Designing a minibinder for a Chitinophaga SRPBCC family protein

Target, an SRPBCC family protein from Chitinophaga: METINKLAEDYAASLIKVQERRKHWQLQSKPFLHKHLKEITEKTKLNWKAGSNETMQNLESVFIVFDHEPSGIVEQSQFSVAQKIKIGGFLSFSQTRNGQVIAWISFPFIDGMTEEKAKNEILETIEPEELTEESVNRFMHKFLGEMIQWENDARDEIGFVRHK

Starting binder: MTKEEKYKRAKAAVDKEQEKVDSGEIPAEDVGFLLEKPDGTLEIISLEQAKEFLEENKDGDQVNVREVPEEPLKFQRKINNR

A model of the two together, with the target as the first chain:
């Protein structure tokens, strides 16, 4: 009976924690992310924008995304010339079911060159209150580092050119 | 680009995604569009919201709507379920 009572108390605390995470996200974390990511886009001269996905309450996201751009890769045929489009990568902060937030990256890809559309990588699972100027800037440093590496990586999508 | 050209491009993109949903190629929940707001920020909207927006917005200046790649939306849903 004591073990069941302890677990019941822990379960009740878990339910309260989810409610607290969701409240913090709505009142503090989400407004901060909107403001801070927008400021980053305004203070830099890159082709990116801040945005959000709020289609599902309590499963929202705030993100920063590079716009699509011409890749410089041109497909020529006897009858046409077409430039392939690079789909821009993004960094997103997404709510999970239990109110924790996942920071994750979607990498750029060249539309029409591979069967895979995008690669995605989870960076970290965090509490909403851990989203501060310092922590978001750290995720931005990681994101930009990955974008730089992607642009510098001459890896062939068929895997036979090189790996560094 | 003219207002009419922007509207036609946006409507073509929405109609194309609607056809994929109707044929069963993708579920409606994997369809999303980026709407650019006047302040320059983006909002993801659903297929139904995009159709409603286009029907209500004949001026064209606010019709900056394009499709979101399917795979990131799928991944986001997996994250939401963790």

All structures here are computer models, and the binding outcomes drawn from them are predictions, not measurements.

Round 1 applies p.Leu42Tyr/p.Gln76Ile to the starting binder, our first reference. Strand residue Leu42 touches target Lys49 and pairs backbones with target Ala50 and Ser52; helical Gln76 hydrogen-bonds to target Ser61 and touches target Trp104. Is affinity likely to rise or fall?

Prediction: Likely to fall sharply. No reliable complex emerges, so contacts cannot tell us which edit is responsible.

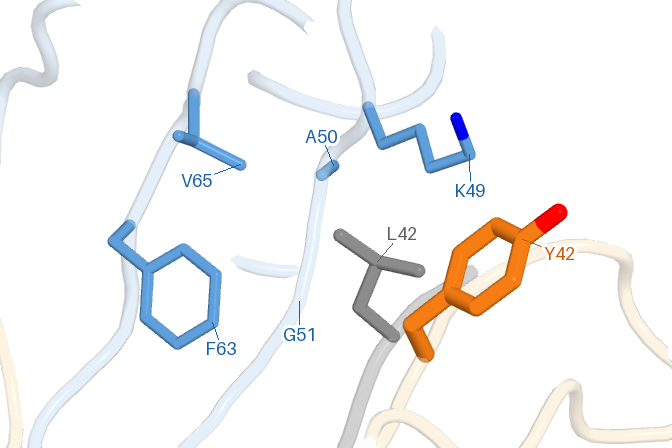
Binder p.Leu42Tyr near target Lys49 and Phe63, with the old side chain gray, the new one orange and target residues blue. Throughout, dashed lines are the polar contacts of just the one model drawn; only those that persist from model to model count as bonds in the text.

Round 2 tries p.Phe75Tyr/p.Arg82Gly. Phe75, in the binder's third helix, rests against target Trp104, Asn120 and Ile122, while terminal Arg82 only grazes the target. True or false: modeled binding weakens?

Prediction: True, and greatly. The variant finds no dependable placement, possibly because an added hydroxyl suits this largely nonpolar patch poorly.

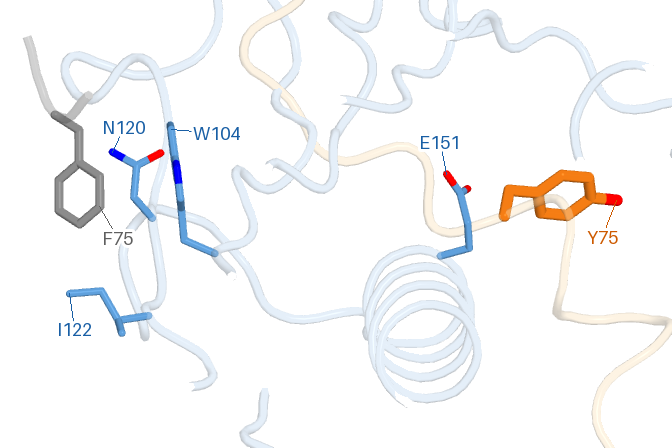
Binder p.Phe75Tyr, overlaid on the reference pose, near target Trp104, Asn120 and Ile122.

Round 3 changes two binder strands with p.Glu36Arg/p.Ile44His. Glu36 touches target Lys49; Ile44 meets target Asn53 and Phe63. Can you order this variant without expecting to lose binding?

Prediction: No, binding likely drops steeply. Its placement is uncertain. Arginine may repel target Lys49, and histidine may be too polar for target Phe63.

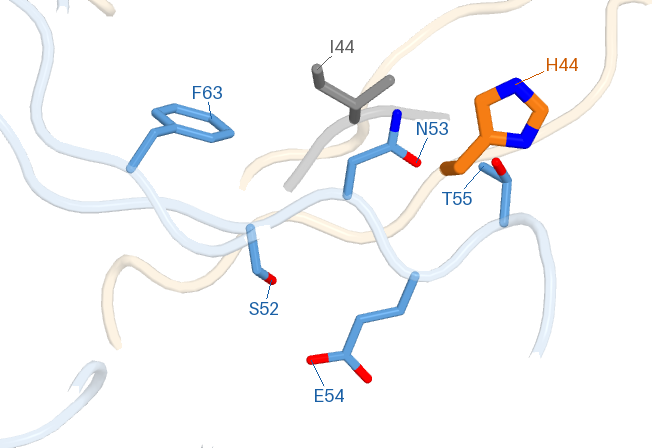
Binder p.Ile44His, overlaid near target Asn53 and Phe63.

Round 4 tests p.Phe75Glu/p.Gln76Thr, replacing helix neighbors that both touch target Trp104. Would one anticipate weaker binding than the reference's?

Prediction: Yes, much weaker binding is anticipated. No convincing complex forms, perhaps because a charge replaces a ring against hydrophobic surface.

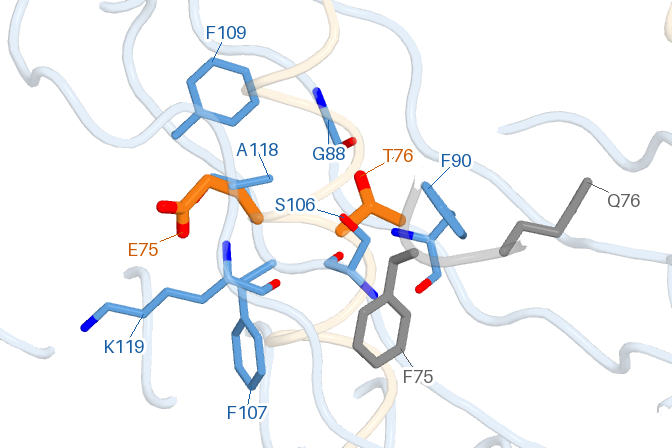
Binder p.Phe75Glu/p.Gln76Thr, overlaid, with target Phe90, Ser106 and Phe109.

Round 5 introduces p.Ile44Met/p.Gln76Met. Binder Ile44 lies against target Asn53 and Phe63, and binder Gln76 hydrogen-bonds to target Ser61. Would these edits help or hurt?

Prediction: They should help greatly, and this variant becomes the reference. Met44 preserves the old contacts, including backbone pairing with target Ser52. Met76 trades its hydrogen bond for packing against target Asn53 and Ser61, still touching Trp104. Flexible, nonpolar methionine may mold well to these surfaces, though neither edit can take sole credit.

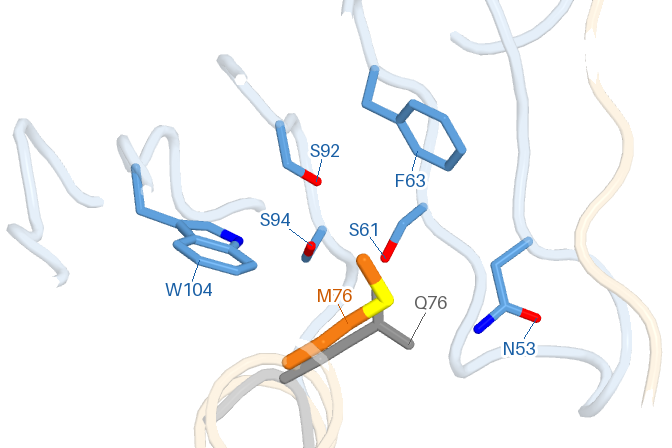
Binder p.Gln76Met near target Asn53, Ser61 and Trp104.

Round 6 makes p.Met76Phe/p.Ile79Val in the third helix. Met76 touches target Asn53, Ser61 and Trp104; Ile79 sits against target Ile102, Trp104 and Ile122. Is the variant likely to gain or lose affinity?

Prediction: Likely to lose a great deal. With no trustworthy pose, we can only guess that the rigid ring fits awkwardly or the shorter valine leaves a gap.

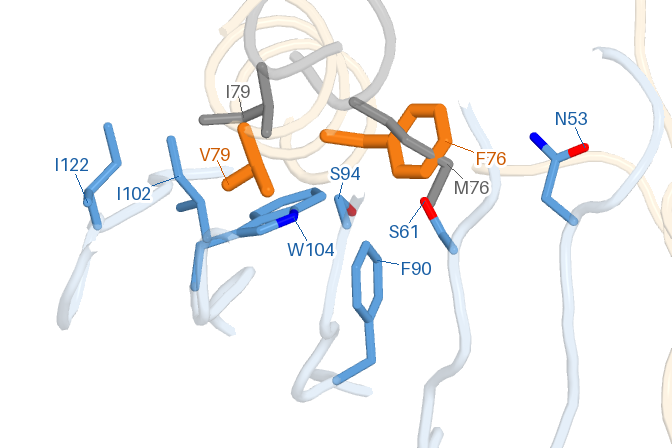
Binder p.Met76Phe/p.Ile79Val, overlaid near target Ser61, Ile102 and Trp104.

Round 7 brings p.Leu34Tyr/p.Glu71Gln. Leu34, on the binder's first strand, contacts target Phe63, and helical Glu71 contacts target Ala118. True or false: this variant is expected to bind less tightly?

Prediction: True, far less tightly. The model settles on no clear arrangement. Tyrosine might crowd target Phe63, although the lost charge could also matter.

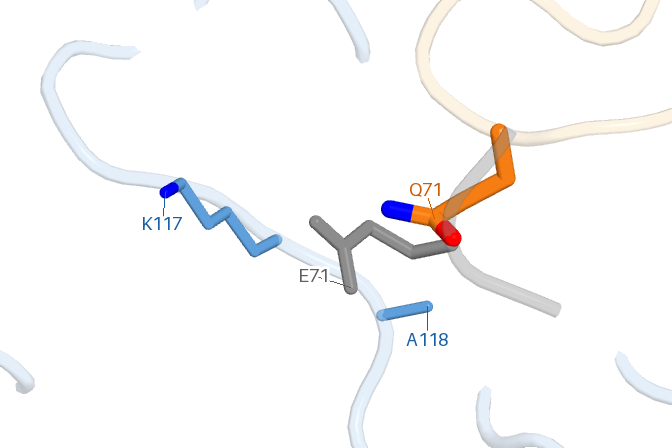
Binder p.Glu71Gln, overlaid near target Lys117 and Ala118.

Round 8 tries p.Pro69Leu/p.Glu71Tyr. Pro69, in the loop before the third helix, touches target Ile87 and Phe109; Glu71 touches target Ala118. Can you order it and expect to keep binding?

Prediction: No, binding likely falls a long way. Leu69 keeps proline's partners and Tyr71 adds target Lys117 and Asn120, but binder Met44 leaves target Phe63 and binder Met76 leaves target Asn53. Proline's rigidity may help align the helix with the strands.

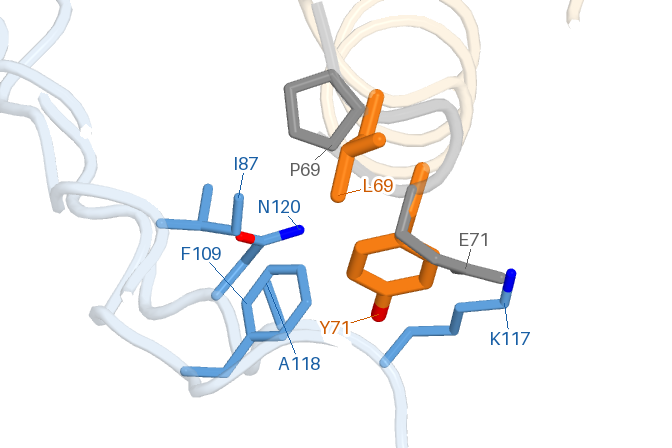
Binder p.Pro69Leu/p.Glu71Tyr near target Ile87, Phe109 and Lys117.

Round 9 tests p.Met44Tyr/p.Met76Ser. Both methionines touch target Asn53, with the first also reaching target Phe63 and the second target Trp104. Would one anticipate poorer binding?

Prediction: Yes, far poorer binding is anticipated, with no credible docking. Tyrosine may be too bulky for the strand site, and serine too short to pack from the helix.

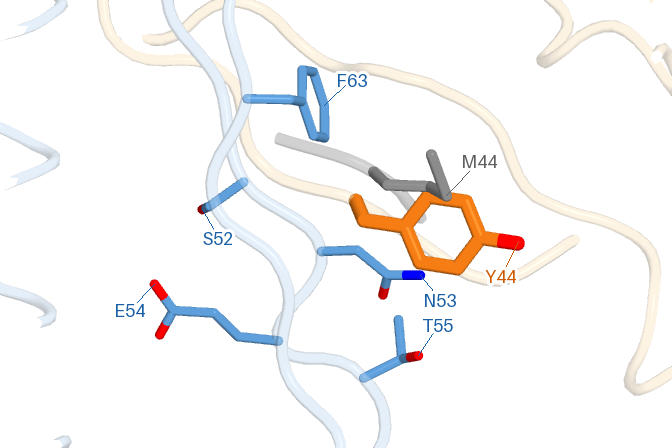
Binder p.Met44Tyr, overlaid near target Ser52, Asn53 and Phe63.

Round 10 makes p.Thr41Gln/p.Phe75Ser. Thr41, on the second strand, leans on target Lys38; Phe75 covers target Trp104, Asn120 and Ile122. Would this help or hurt the interaction?

Prediction: It should hurt badly. The binder shifts, Gln41 only brushes the target, and Ser75 makes no lasting contact. Every replacement of Phe75 so far accompanies a large loss, suggesting that its plain aromatic ring is an anchor.

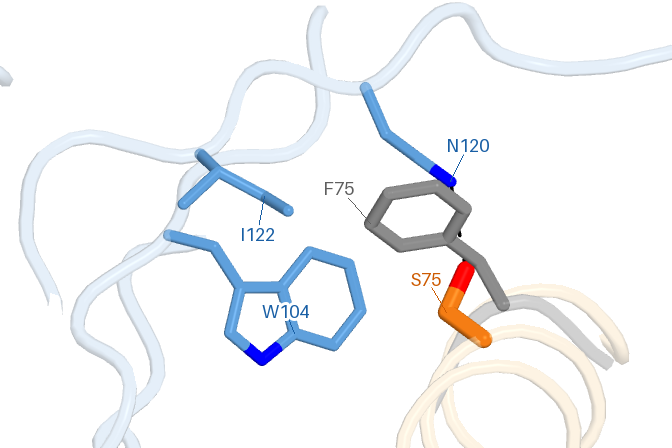
Binder p.Phe75Ser with target Trp104, Asn120 and Ile122.

Round 11 introduces p.Gln49Met/p.Glu71Asp. Gln49, in the second helix, skims target Thr55, while Glu71 meets target Ala118. Is a gain or a loss of affinity more likely?

Prediction: A large loss is likely. Met49 finds no stable partner and Asp71 moves to target Lys117. Binder Met76 and Ile79 lose some packing, and binder Glu67 approaches the like-charged target Asp111, so the cost may be indirect.

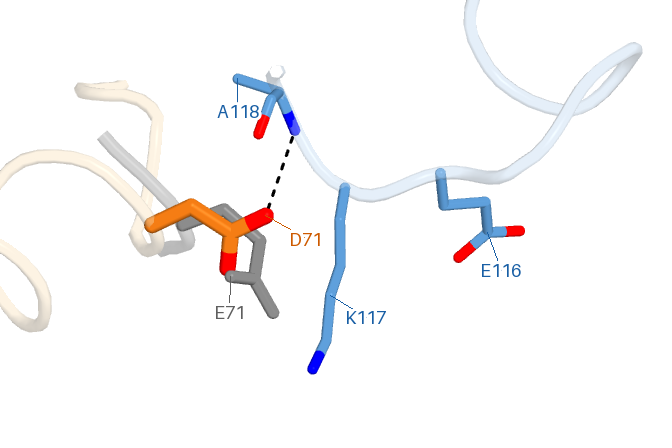
Binder p.Glu71Asp near target Glu116, Lys117 and Ala118.

Round 12 tries p.Ile79Leu/p.Arg82Lys. Both old residues touch target Ile102, and Ile79 also reaches target Trp104 and Ile122. True or false: computed binding is weaker than the reference's?

Prediction: True, it is weaker. Leu79 retains only target Ile102, and Lys82 has no persistent contact. Leucine is as hydrophobic as isoleucine, so where the side chain branches may matter here.

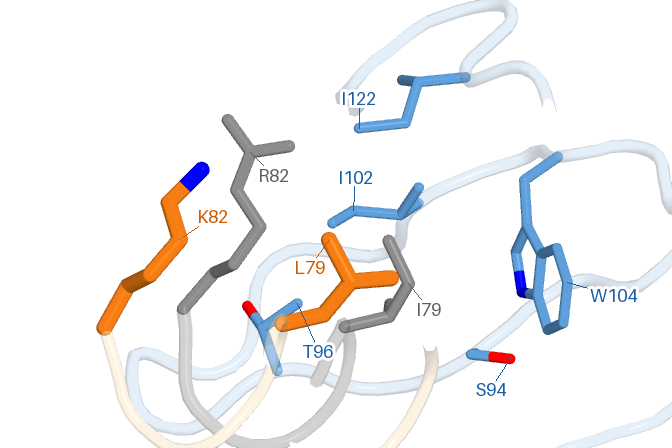
Binder p.Ile79Leu/p.Arg82Lys with target Ile102, Trp104 and Ile122.

Round 13 brings p.Ile79Lys/p.Asn80Met. Ile79 occupies the patch around target Ile102; its helix neighbor Asn80 touches target Leu59 and hydrogen-bonds to the target backbone at Gln95 and Arg97. Can you order this expecting binding to hold?

Prediction: No, binding likely drops severely. No well-defined complex results, plausibly because burying lysine's charge among nonpolar side chains is costly.

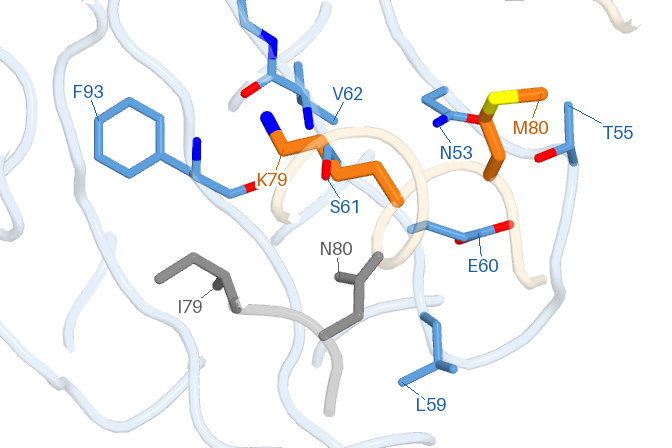
Binder p.Ile79Lys/p.Asn80Met, overlaid, with target Leu59, Ser61 and Phe63.

Round 14 tests p.Arg66Gln/p.Ile79Asn. Arg66, on the third strand, forms a salt bridge with target Asp67; Ile79 contacts target Ile102, Trp104 and Ile122. Would one anticipate weaker binding?

Prediction: Yes, weaker binding is anticipated. Gln66 loses the bridge and touches target His68. Asn79 turns toward target Leu59, Thr96 and Arg97, hydrogen-bonding to the last one's backbone. That bond probably cannot repay the lost charge pairing and hydrophobic packing.

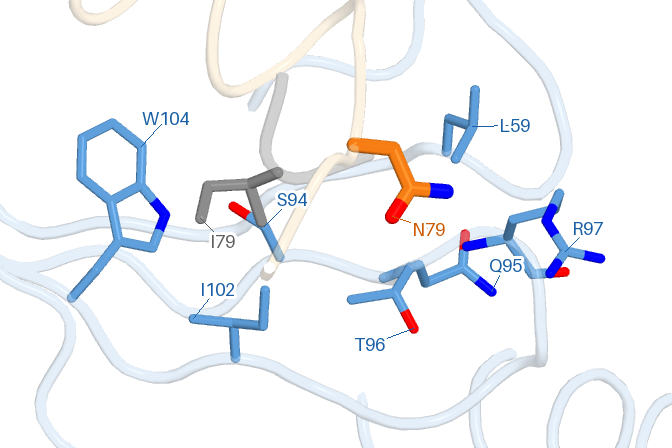
Binder p.Ile79Asn with target Leu59, Thr96 and Arg97.

Round 15 makes p.Ile45Met/p.Pro72Tyr. Strand residue Ile45 has no regular target partner, and Pro72, early in the third helix, touches target Phe90 and Ala118. Would the edits help or hurt?

Prediction: They should help, and the variant becomes the reference. Tyr72 hydrogen-bonds to target Ser61 and Ser92 and nestles against target Phe90, Trp104 and Ser106, while Met45 merely brushes target Met56. A ring tipped with a hydroxyl seems suited to this mix of aromatics and serines. However, binder Met44 and Ser46 also gain contact with target Met56, so either edit may contribute.

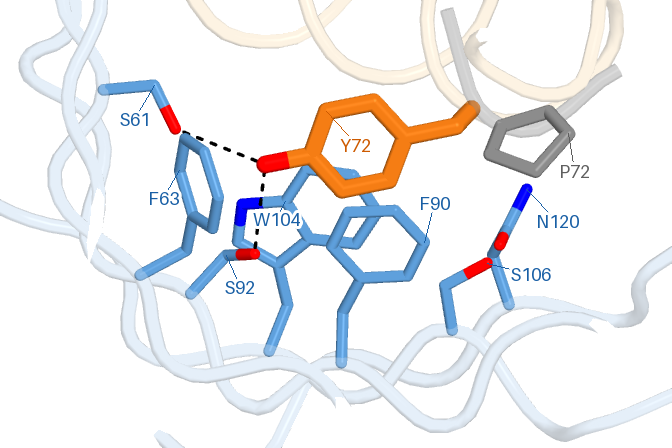
Binder p.Pro72Tyr among target Ser61, Phe90, Ser92 and Trp104.

Round 16 introduces p.Met76Trp/p.Asn80Ala. Met76 now touches target Leu59, Ser61 and Trp104; Asn80 touches target Asn58 and Leu59 and bonds to the target backbone at Glu60 and Arg97. Is affinity likely to rise or fall?

Prediction: Likely to fall. Trp76 reaches target Phe63 and Phe90 and hydrogen-bonds to target Ser92 and Ser94, while Ala80 keeps only the backbone bond to target Arg97. Binder Leu42 and Pro69 lose contact with those phenylalanines, hinting that the big ring displaces its neighbors.

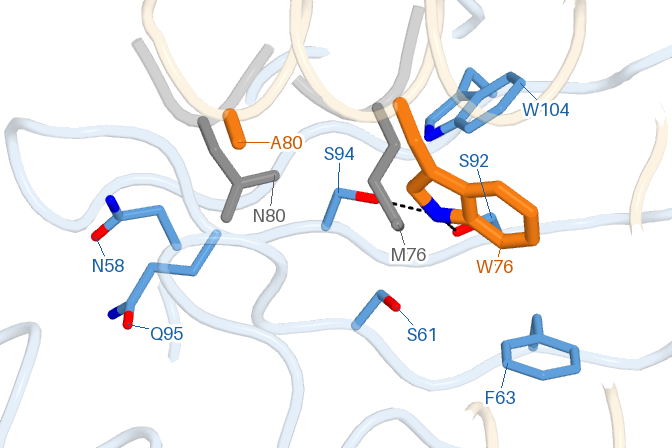
Binder p.Met76Trp/p.Asn80Ala with target Asn58, Phe63, Ser92 and Ser94.

Round 17 tries p.Glu17Gln/p.Asn80Ala. Glu17, in the first helix, has no sustained target contact; Asn80 lies along the target loop from Asn58 to Glu60. True or false: predicted binding weakens?

Prediction: False; it should be roughly equal, and the reference stays. Ala80 still touches target Leu59 and pairs backbones with target Arg97. The asparagine side chain thus looks dispensable, pointing to tryptophan as the likelier liability in round 16.

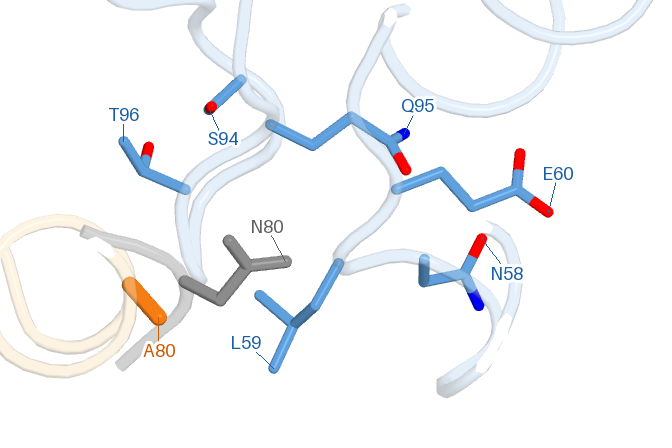
Binder p.Asn80Ala near target Asn58, Leu59 and Glu60.

Round 18 tests p.Tyr72Gln/p.Met76Phe. Tyr72 hydrogen-bonds to target Ser61 and Ser92, and both old residues touch target Trp104. Can you order it without expecting a loss?

Prediction: No, binding likely drops. Gln72 hydrogen-bonds to target Ser106 instead and loses target Trp104. Phe76 adds target Phe63, Phe90 and Ser92, but those contacts apparently cannot replace the fit of tyrosine and methionine.

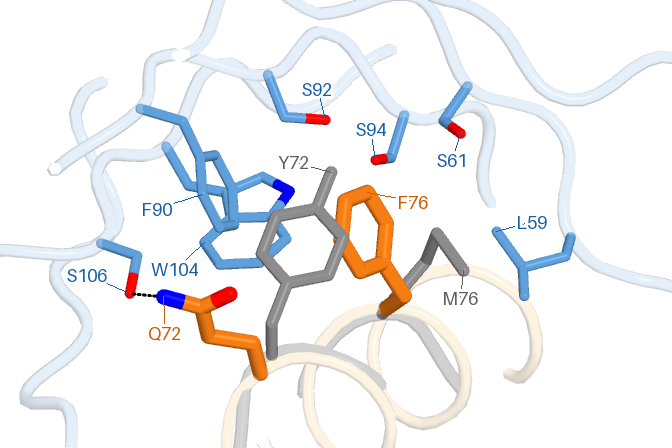
Binder p.Tyr72Gln/p.Met76Phe with target Phe90, Ser92, Trp104 and Ser106.

The best design comes from round 15, carries p.Ile44Met/p.Ile45Met/p.Pro72Tyr/p.Gln76Met, and is predicted to bind far better than the start, with a confidently modeled interface.

Final binder: MTKEEKYKRAKAAVDKEQEKVDSGEIPAEDVGFLLEKPDGTLEMMSLEQAKEFLEENKDGDQVNVREVPEEYLKFMRKINNR

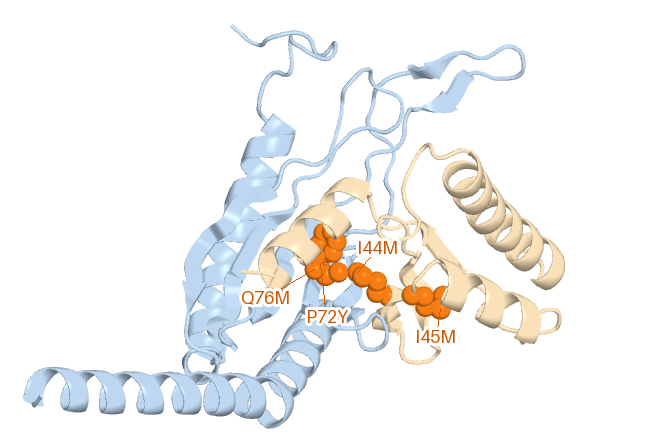
The final complex, with the target pale blue, the binder pale orange and side chains that differ from the start as orange spheres.

The predictions favor a binder that grips this target with both a strand and a helix, although paired edits make each position's preference an inference. On the strand, binder Leu42 and Met44 pair with the target backbone around Ser52 and, with binder Leu34, cover target Phe63. Nonpolar side chains without rings are favored at these positions. Nearby, the models favor keeping binder Arg66 opposite target Asp67, Pro69 against target Phe109, and Glu71 beside target Lys117.

On the helix, the predictions favor surrounding target Trp104 with tyrosine at binder position 72 for packing and hydrogen bonds, phenylalanine at 75, flexible methionine at 76 and isoleucine at 79. Position 80 bonds through its backbone and tolerates alanine. They disfavor polar or charged replacements at 75 and 79, and either short side chains or bulky rings at 76, even when a ring brings new contacts.